# Antibody mutations at the surface of a Pseudomonas zinc-finger protein

The target is a transcription factor zinc-finger domain-containing protein from Pseudomonas, possibly just one domain of it.

Target sequence: MLMTLDCPRCQQGHIRPMRIISTQELIWVCEECEASWVSQNAISKNSFEDYGTVMESKGLKPLWSELEPQ

The binder is an antibody Fv, starting from these chains: VH: QVQLVESGGNVVQPGRSLRLSCTASGFTFSVFAMHWVRQAPDKGLEWVAIIYSTGSYKFYADSVKGRFTISRDNSKDTLYLQMNSLRAEDTAVYYCAKLPSMSFYKIGIHVWGQGTTVTVSS VL: DIQMTQSPSTLSASVGDRVTITCRASQSIKDFLAWYQQKPGKAPKLLIYKASNLQSGVPSRFSGSGSGTEFTLTISGLQPDDFATYYCQQLVDTYTFGQGTKVEIK

Co-folded model of the target and the binder:
């Protein structure tokens, strides 16, 4: 059962589990502030990375079209 | 009240520099990516730049790359656009904006300022 | 870069008309598209987000549809307040706008 997670950083968006299409890796991303985490268990106010930073580290542009919902 | 207020627009000669500011209030500015969008007189909207919330990722439209720098000071809830080597085609109203999110369930913050006018002419 | 092409560039219509504005993306943007209304001297106003979702406070005569590369904004029963310029924007990469569609009184 997929549960909607409130973003602990911005408190306005929901966190979505997404798959990076090109790498098949999972990423949890806030739909509003784009805070990102590598796992559901890592989600916290203080442990996020910017979606831009995460994707750049993988040699990818931070395009929403790179993500597919899980 | 959620608000963005731009300032720093002026009339300048080609080749000169100008710095725009945008002050945010009524929302948690520091957690959001922010944008600059411009509109030349009697023309359409042109996206200019984005800066991510931590300031570490920035991206620019091709028309301004190498000349404009977006930056932010989250302690002052302020967004900046440093515009160097200005050209006549940079003449426009400049808006700062929080653009709509890709939310599935609820509408996030979206807000535009009133704009500040930059005129580049001899 | 993703190019956004709107049609028509200008549209003449009467109060009560049904008008349709089309936006085409040069590559798939899924449903990551917004529609804005802009009146002279004002900042753009969000009408539709995520291709088809009506923004709060926007009259129900506005609707959006489409996905992939083809999108439409429809105004059913045009009102005097709707004479304005409309823009689409893709929110995938470089955030490009369409060139705009001016809706004028006939």
């Amino acid at each position: 059962m997929l549960m909607t997670l409130d973003c602990p950083r911005c408190q306005q968006g929901h966190i979505r589990p997404m798959r990076i299409i090109s790498t098949q890796e999972l990423i949890w991303v806030c739909e509003e502030c784009e805070a990102s985490w590598v796992s559901q268990n890592a989600i916290s106010k203080n442990s996020f990375e910017d979606y831009g930073t995460v994707m750049e580290s993988k040699g990818l542009k931070p395009l929403w079209s790179e993500l597919e919902p899980q | 009240q959620v608000q963005l207020v731009e300032s720093g627009g002026n009339v300048v000669q080609p080749g000169r520099s100008l710095r725009l500011s945008c002050t945010a209030s009524g929302f948690t500015f520091s957690v959001f990516a922010m944008h600059w969008v411009r509109q030349a007189p009697d023309k359409g909207l042109e996206w200019v730049a984005i800066i991510y919330s931590t300031g570490s990722y920035k991206f620019y439209a091709d028309s301004v790359k190498g000349r404009f720098t977006i930056s932010r000071d989250n302690s002052k809830d302020t967004l900046y656009l440093q515009m160097n080597s200005l050209r006549a085609e940079d003449t426009a109203v400049y808006y700062c904006a929080k653009l709509p999110s890709m939310s599935f369930y609820k509408i996030g913050i979206h807000v535009w300022g009133q704009g500040t006018t930059v005129t580049v002419s001899s | 870069d993703i190019q956004m092409t709107q049609s028509p560039s200008t549209l003449s219509a009467s109060v009560g008309d049904r008008v349709t504005i089309t936006c085409r993306a040069s590559q798939s943007i899924k449903d990551f598209l917004a529609w804005y209304q802009q009146k002279p001297g004002k900042a753009p106003k969000l009408l539709i987000y995520k291709a088809s979702n009506l923004q709060s406070g926007v009259p129900s005569r506005f609707s959006g549809s489409g996905s992939g590369t083809e999108f439409t904004l429809t105004i059913s029963g045009l009102q005097p307040d709707d004479f304005a310029t409309y823009y689409c924007q893709q929110l995938v990469d470089t955030y490009t706008f369409g060139q705009g569609t001016k809706v004028e009184i006939k």

The site consists mostly of loops. It includes an acidic stretch (E31, E32, E34) and D50, the basic R9, R16 and K61, and nonpolar surface at F48, P62, L63 and W64. Target residues carry no prefix, while H: and L: mark the antibody's heavy and light chains, each numbered sequentially.

All structures and outcomes here are model predictions, so experiments might show different effects on binding. Each design is made from, and compared with, the best so far, called the parent.

## H:S30E + H:S56T + H:S101G + H:Y105L

What happens when all three heavy-chain CDR loops change together?

Result: The design is computed to be about level with the parent, which stays. H:G101 gives up serine's hydrogen bond to E32, while H:T56 and H:L105 only brush T53 and R16. A backbone hydrogen bond to R9 shifts from H:V31 to H:E30. These losses appear tolerated, at least in combination.

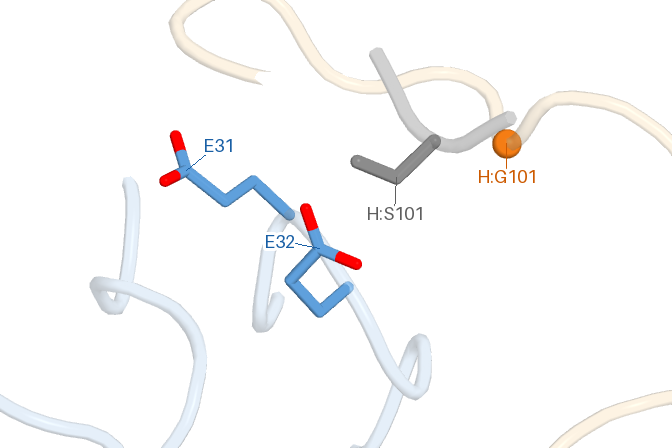
H:S101G near E31 and E32, with the old side chain gray, the new one orange and target residues blue. Throughout, dashed lines are the polar contacts of just the one model drawn; the text counts only contacts that most of the models share.

## H:A33H

Is there room for histidine in place of this CDR-H1 alanine?

Result: The design outperforms in silico and becomes the parent. Alanine made no steady contact, whereas H:H33 lies against E34 and hydrogen bonds to it. Giving that carboxylate a polar partner plausibly explains the gain. H:Y52 also gains a hydrogen bond to the P62 backbone, and H:Y105 one to R16.

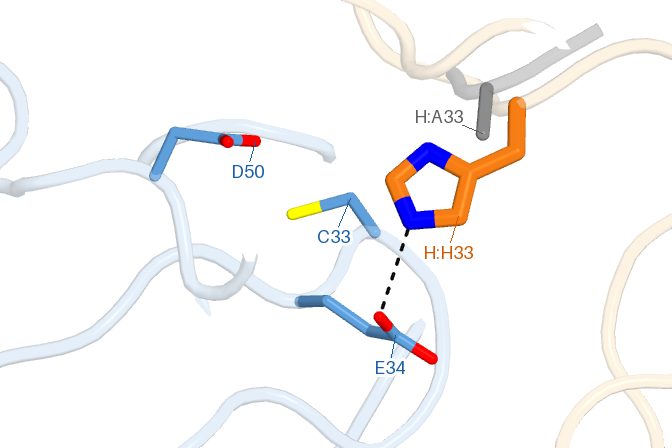
H:A33H with C33, E34 and D50.

## H:K106Y

Can tyrosine replace a lysine in CDR-H3?

Result: The mutation is computed to be strongly unfavorable and is dropped. Lysine only grazed Q12 and H14, and tyrosine only grazes E31, but H:S101 loses its hold on E32. The cost may be indirect, through loop shape or lost positive charge.

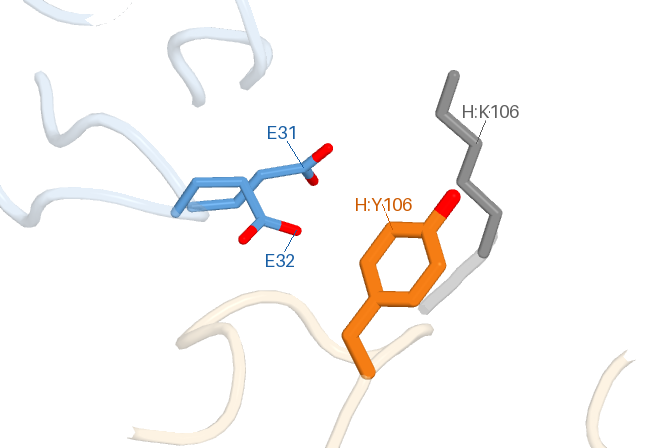
H:K106Y near E31 and E32, with the old binder laid onto the new pose.

## H:F104L

Does this CDR-H3 position need an aromatic ring?

Result: The computed effect is neutral, and the parent stays. Leucine loses phenylalanine's contact with M18 but still rests on R16 and keeps the backbone hydrogen bond to E31. The ring seems dispensable.

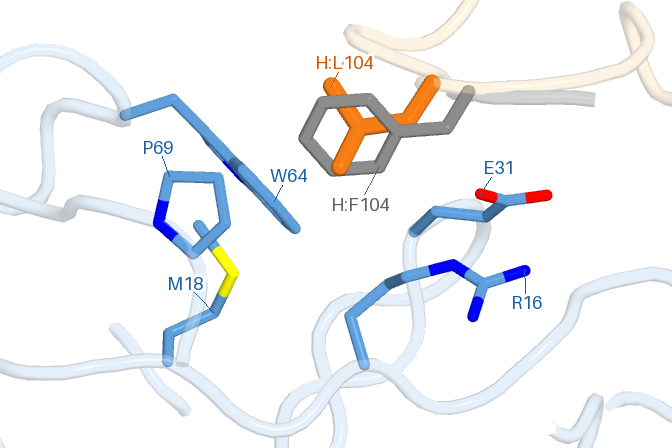
H:F104L with R16, M18 and E31.

## H:Y57N

How does a small amide fare in place of this CDR-H2 tyrosine?

Result: It underperforms badly in silico and is discarded. Tyrosine lay against E56 and P62; with asparagine, the antibody cannot be placed reliably. A short polar side chain probably covers that surface poorly.

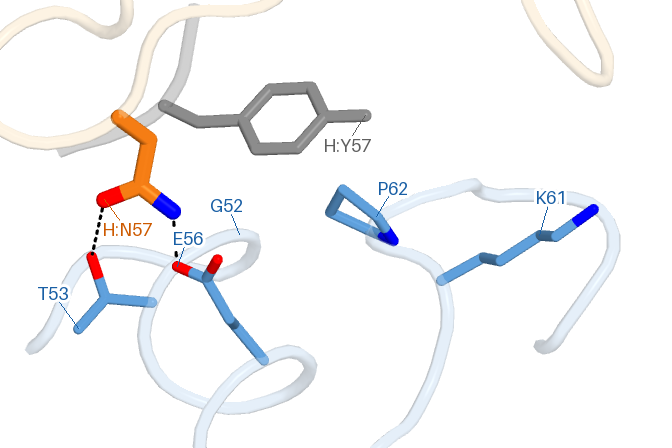
H:Y57N with G52, E56 and P62.

## H:I109F

What does a larger hydrophobic residue do late in CDR-H3?

Result: H:I109F is computed to be highly unfavorable, so the parent stays. Isoleucine sat against Q12, and the variant has no dependable docking position. The rigid ring may be too bulky here.

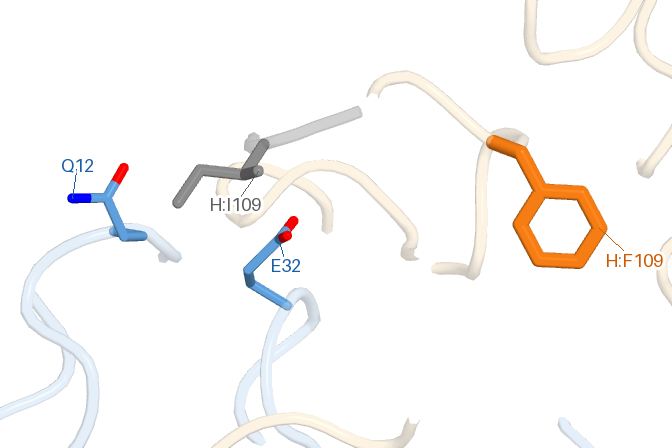
H:I109F near Q12 and E32, with the variant laid onto the earlier design's pose.

## L:K30Q

Does it matter if CDR-L1 loses a positive charge?

Result: Little changes in silico, and the mutation is not kept. Lysine's hydrogen bond to the L67 backbone gives way to a glancing contact with S65, suggesting that bond contributes little.

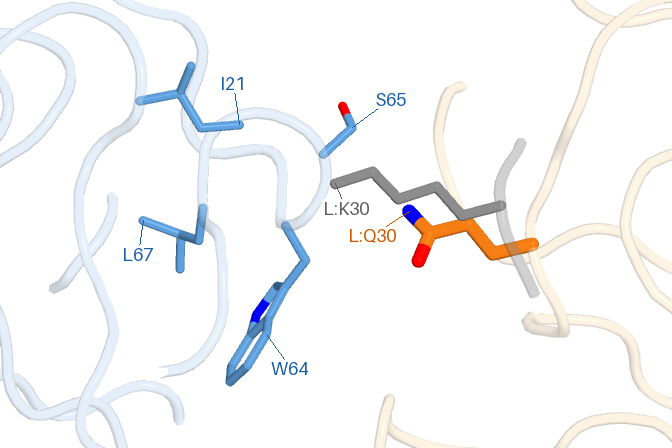
L:K30Q with W64, S65 and L67.

## H:T54D + H:S103D + H:F104L + H:G108K

What follows from adding two aspartates, a leucine and a lysine?

Result: This set falls far below the parent in silico and is dropped. No trustworthy complex emerges. The aspartates replace residues touching D50 and E31, so repulsion is plausible, and lysine may distort the backbone where H:G108 bonded to E32. Only H:F104L has been tried alone, and it was neutral.

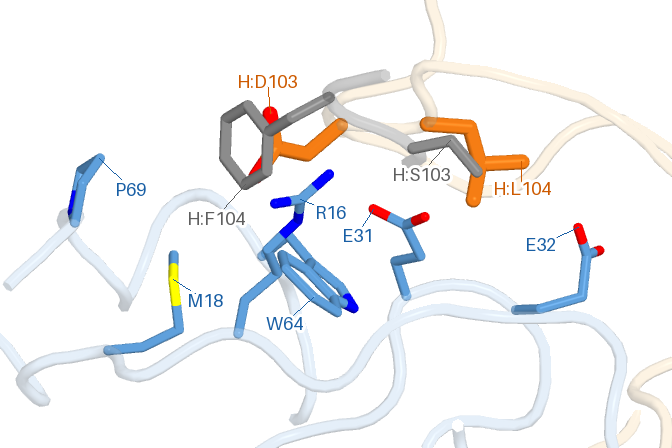
H:S103D and H:F104L with R16, E31 and E32.

## H:S53A

Can this CDR-H2 serine do without its hydroxyl?

Result: The mutation is computed to be very unfavorable and is not kept. Serine hydrogen bonded to R9, which alanine's methyl group cannot do, and the binding arrangement becomes uncertain.

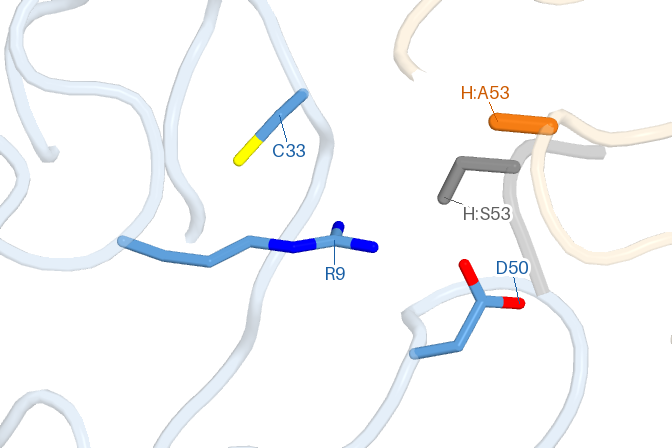
H:S53A with R9, C33 and D50.

## H:S53M

What about a long, flexible side chain at the same position?

Result: Methionine also underperforms severely in silico, leaving the parent in place. Again no convincing complex forms. Since small and large nonpolar replacements both fare poorly, the hydroxyl's bond to R9 probably matters.

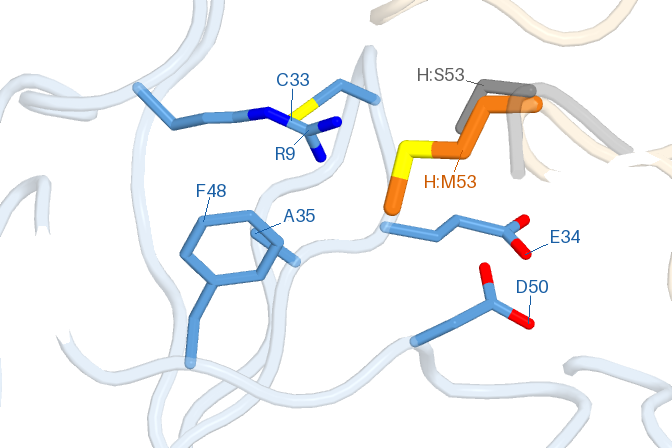
H:S53M with R9, F48 and D50.

## H:K106L

How does leucine compare with the CDR-H3 lysine?

Result: It is computed to be unfavorable, though less so than tyrosine, and is dropped. Leucine makes no lasting contact, and the hydrogen bonds from H:Y105 to R16 and H:G108 to E32 disappear. Both replacements disturb neighbors, so lysine may support the loop's fit against this acidic region.

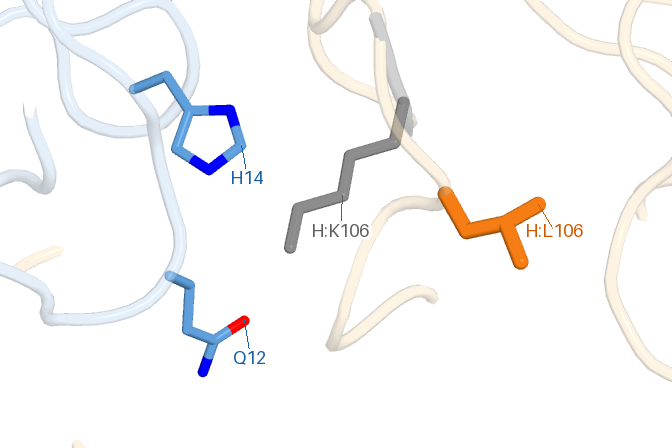
H:K106L with Q12 and H14.

## H:S103G + H:F104S + H:I109N + L:V92A

What if CDR-H3 and CDR-L3 take smaller or more polar residues?

Result: The combination outperforms in silico and becomes the new parent. H:S104 trades phenylalanine's contacts with R16, M18 and E31 for a hydrogen bond to E32. H:G103, H:N109 and L:A92 touch the target only lightly, while H:Y105 lets go of R16 and H:G108 of E32. A more polar, flexible loop may suit the glutamates, but no single mutation can be credited.

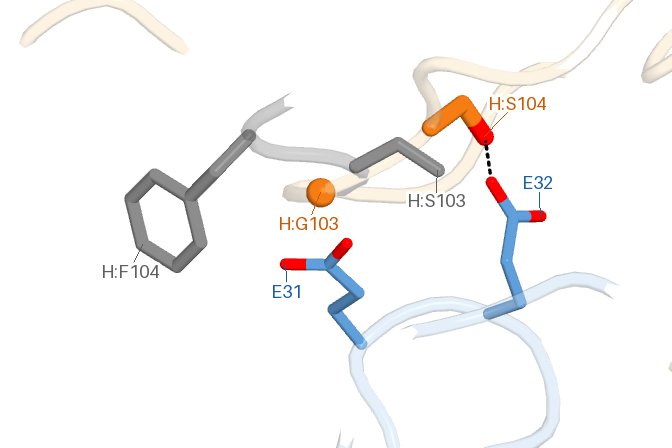
H:F104S and H:S103G near E31 and E32, with the old binder laid onto the new pose.

## H:S30T + H:S101E + H:G103E + L:D93N

How do two CDR-H3 glutamates fare alongside two conservative mutations?

Result: The set is computed to be strongly unfavorable and is discarded. Its placement on the target is unreliable. The new glutamates replace residues beside E31 and E32, inviting repulsion, and L:D93N removes a salt bridge to K61. Either could contribute.

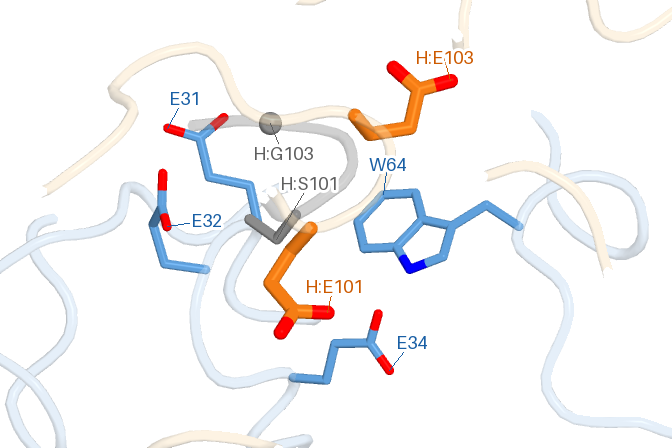
H:S101E and H:G103E with E31, E32 and E34.

## H:V31P + H:F32L + H:H33W + H:S56F

Can three consecutive CDR-H1 residues change along with one in CDR-H2?

Result: The design underperforms heavily in silico, and the parent stays. No binding geometry is predicted with confidence. Large aromatics replace the hydrogen-bond partners of E34 and D50, while proline and leucine alter the stretch covering R9, C10 and Q12. Their effects cannot be separated.

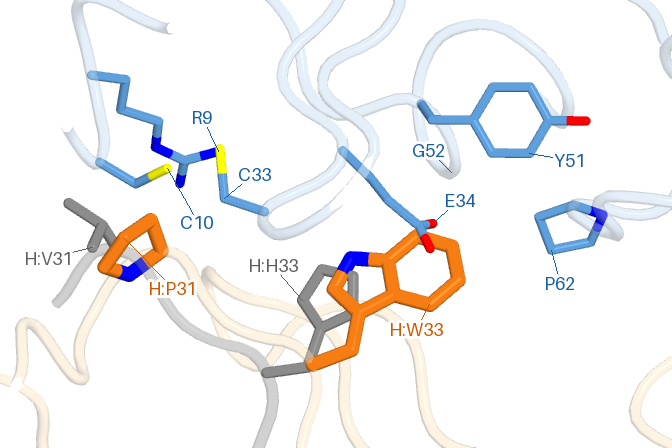
H:H33W and H:V31P with R9, C10 and E34.

## H:Y52L

Can leucine stand in for tyrosine early in CDR-H2?

Result: The swap is computed to be highly unfavorable and is not kept. Tyrosine covered G52 and P62 and hydrogen bonded to E34 and the P62 backbone. Leucine merely skims D50 and G52. Although H:F59 now meets P62, that apparently cannot replace the ring's reach or its hydroxyl.

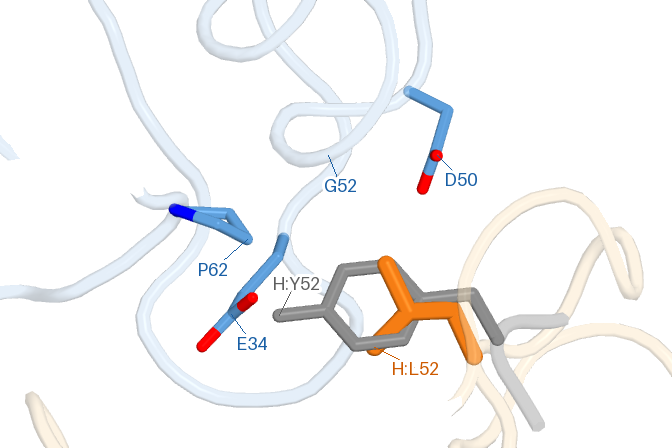
H:Y52L with E34, G52 and P62.

## H:V31A + H:H33A + H:S104V + H:I107Y

What comes of two CDR-H1 alanines plus valine and tyrosine in CDR-H3?

Result: The design trails far behind in silico and is dropped. H:A31 still contacts R9 and C10, and H:Y107 just reaches Q12, but H:A33 and H:V104 give up the hydrogen bonds to E34 and E32. Undoing the favorable H:A33H probably explains part of the loss.

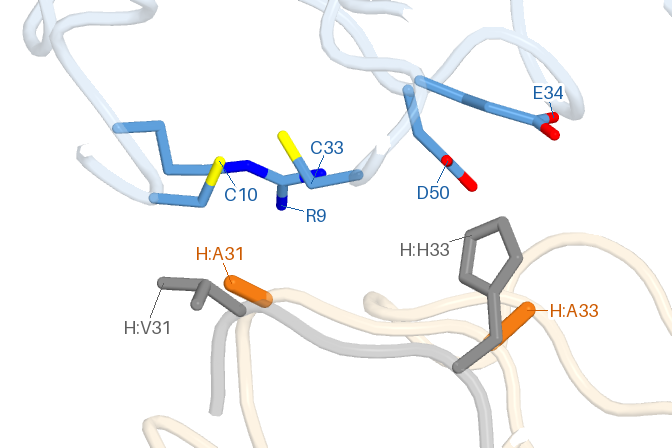
H:V31A and H:H33A with R9, C10 and E34.

## H:S56T

What does an extra methyl group do on this CDR-H2 serine?

Result: The design ties with the parent in silico and is not adopted. Threonine keeps the hydrogen bond to D50 and adds one to T53, without evident benefit. Either small hydroxyl residue seems to serve.

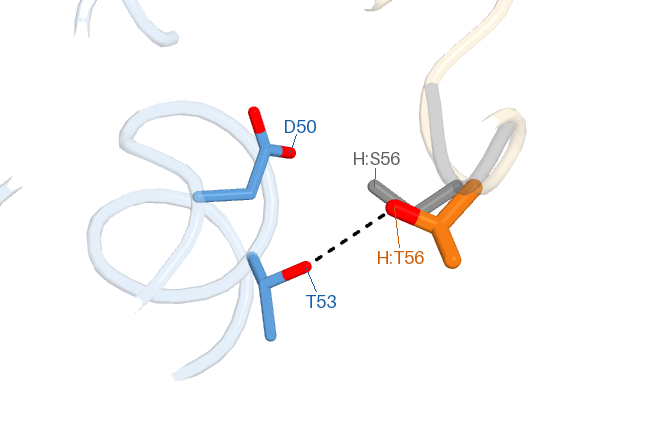
H:S56T with D50 and T53.

## H:Y57L

How does leucine fare at the position where asparagine was tried?

Result: H:Y57L is computed to be favorable and is kept. Leucine retains tyrosine's contacts with E56 and P62 and also sits against G52. H:V31 gains a backbone hydrogen bond to R9, H:F32 meets C33 and H:T54 meets F48, although H:Y52 loses its bonds to E34 and P62. Taken with asparagine's result, this suggests the position needs nonpolar bulk but no ring.

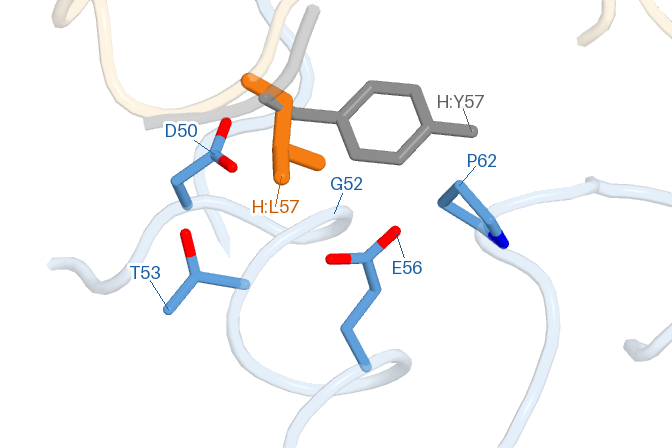
H:Y57L with G52, E56 and P62.

## What this target wants from a binder

The best design carries H:A33H + H:Y57L + H:S103G + H:F104S + H:I109N + L:V92A. It far outperforms the starting antibody in silico, and its interface is predicted with confidence.

Final sequences: VH: QVQLVESGGNVVQPGRSLRLSCTASGFTFSVFHMHWVRQAPDKGLEWVAIIYSTGSLKFYADSVKGRFTISRDNSKDTLYLQMNSLRAEDTAVYYCAKLPSMGSYKIGNHVWGQGTTVTVSS VL: DIQMTQSPSTLSASVGDRVTITCRASQSIKDFLAWYQQKPGKAPKLLIYKASNLQSGVPSRFSGSGSGTEFTLTISGLQPDDFATYYCQQLADTYTFGQGTKVEIK

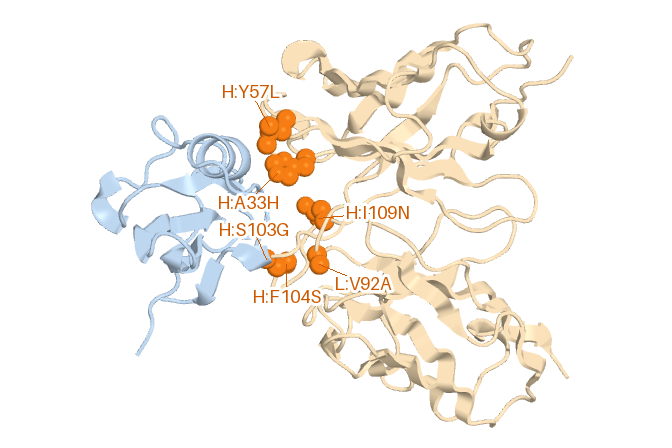
The whole final complex, with the target pale blue, the binder pale orange and side chains that differ from the start as orange spheres.

The predictions favor hydrogen-bond donors and positive charge facing the target's acids. H:H33 meets E34, H:S104 and H:K98 meet E32, and serine or threonine at H:56 meets D50. At the basic residues, H:S53 bonds to R9 and L:D93 pairs with K61, though that salt bridge is never tested alone.

They also favor fitted packing around these polar contacts, with H:L57 on G52, E56 and P62, and the H:Y52 ring on G52. In the final model, H:V31 and H:F32 cover the region around C10, while H:M102 and L:F32 rest on W64.

The predictions argue against nonpolar residues at H:53, leucine at H:52, asparagine at H:57, phenylalanine at H:109, and hydrophobic replacements for H:K106, despite its scant direct contact. New acids near E31, E32 or D50 also look risky, although that evidence comes only from combined mutations.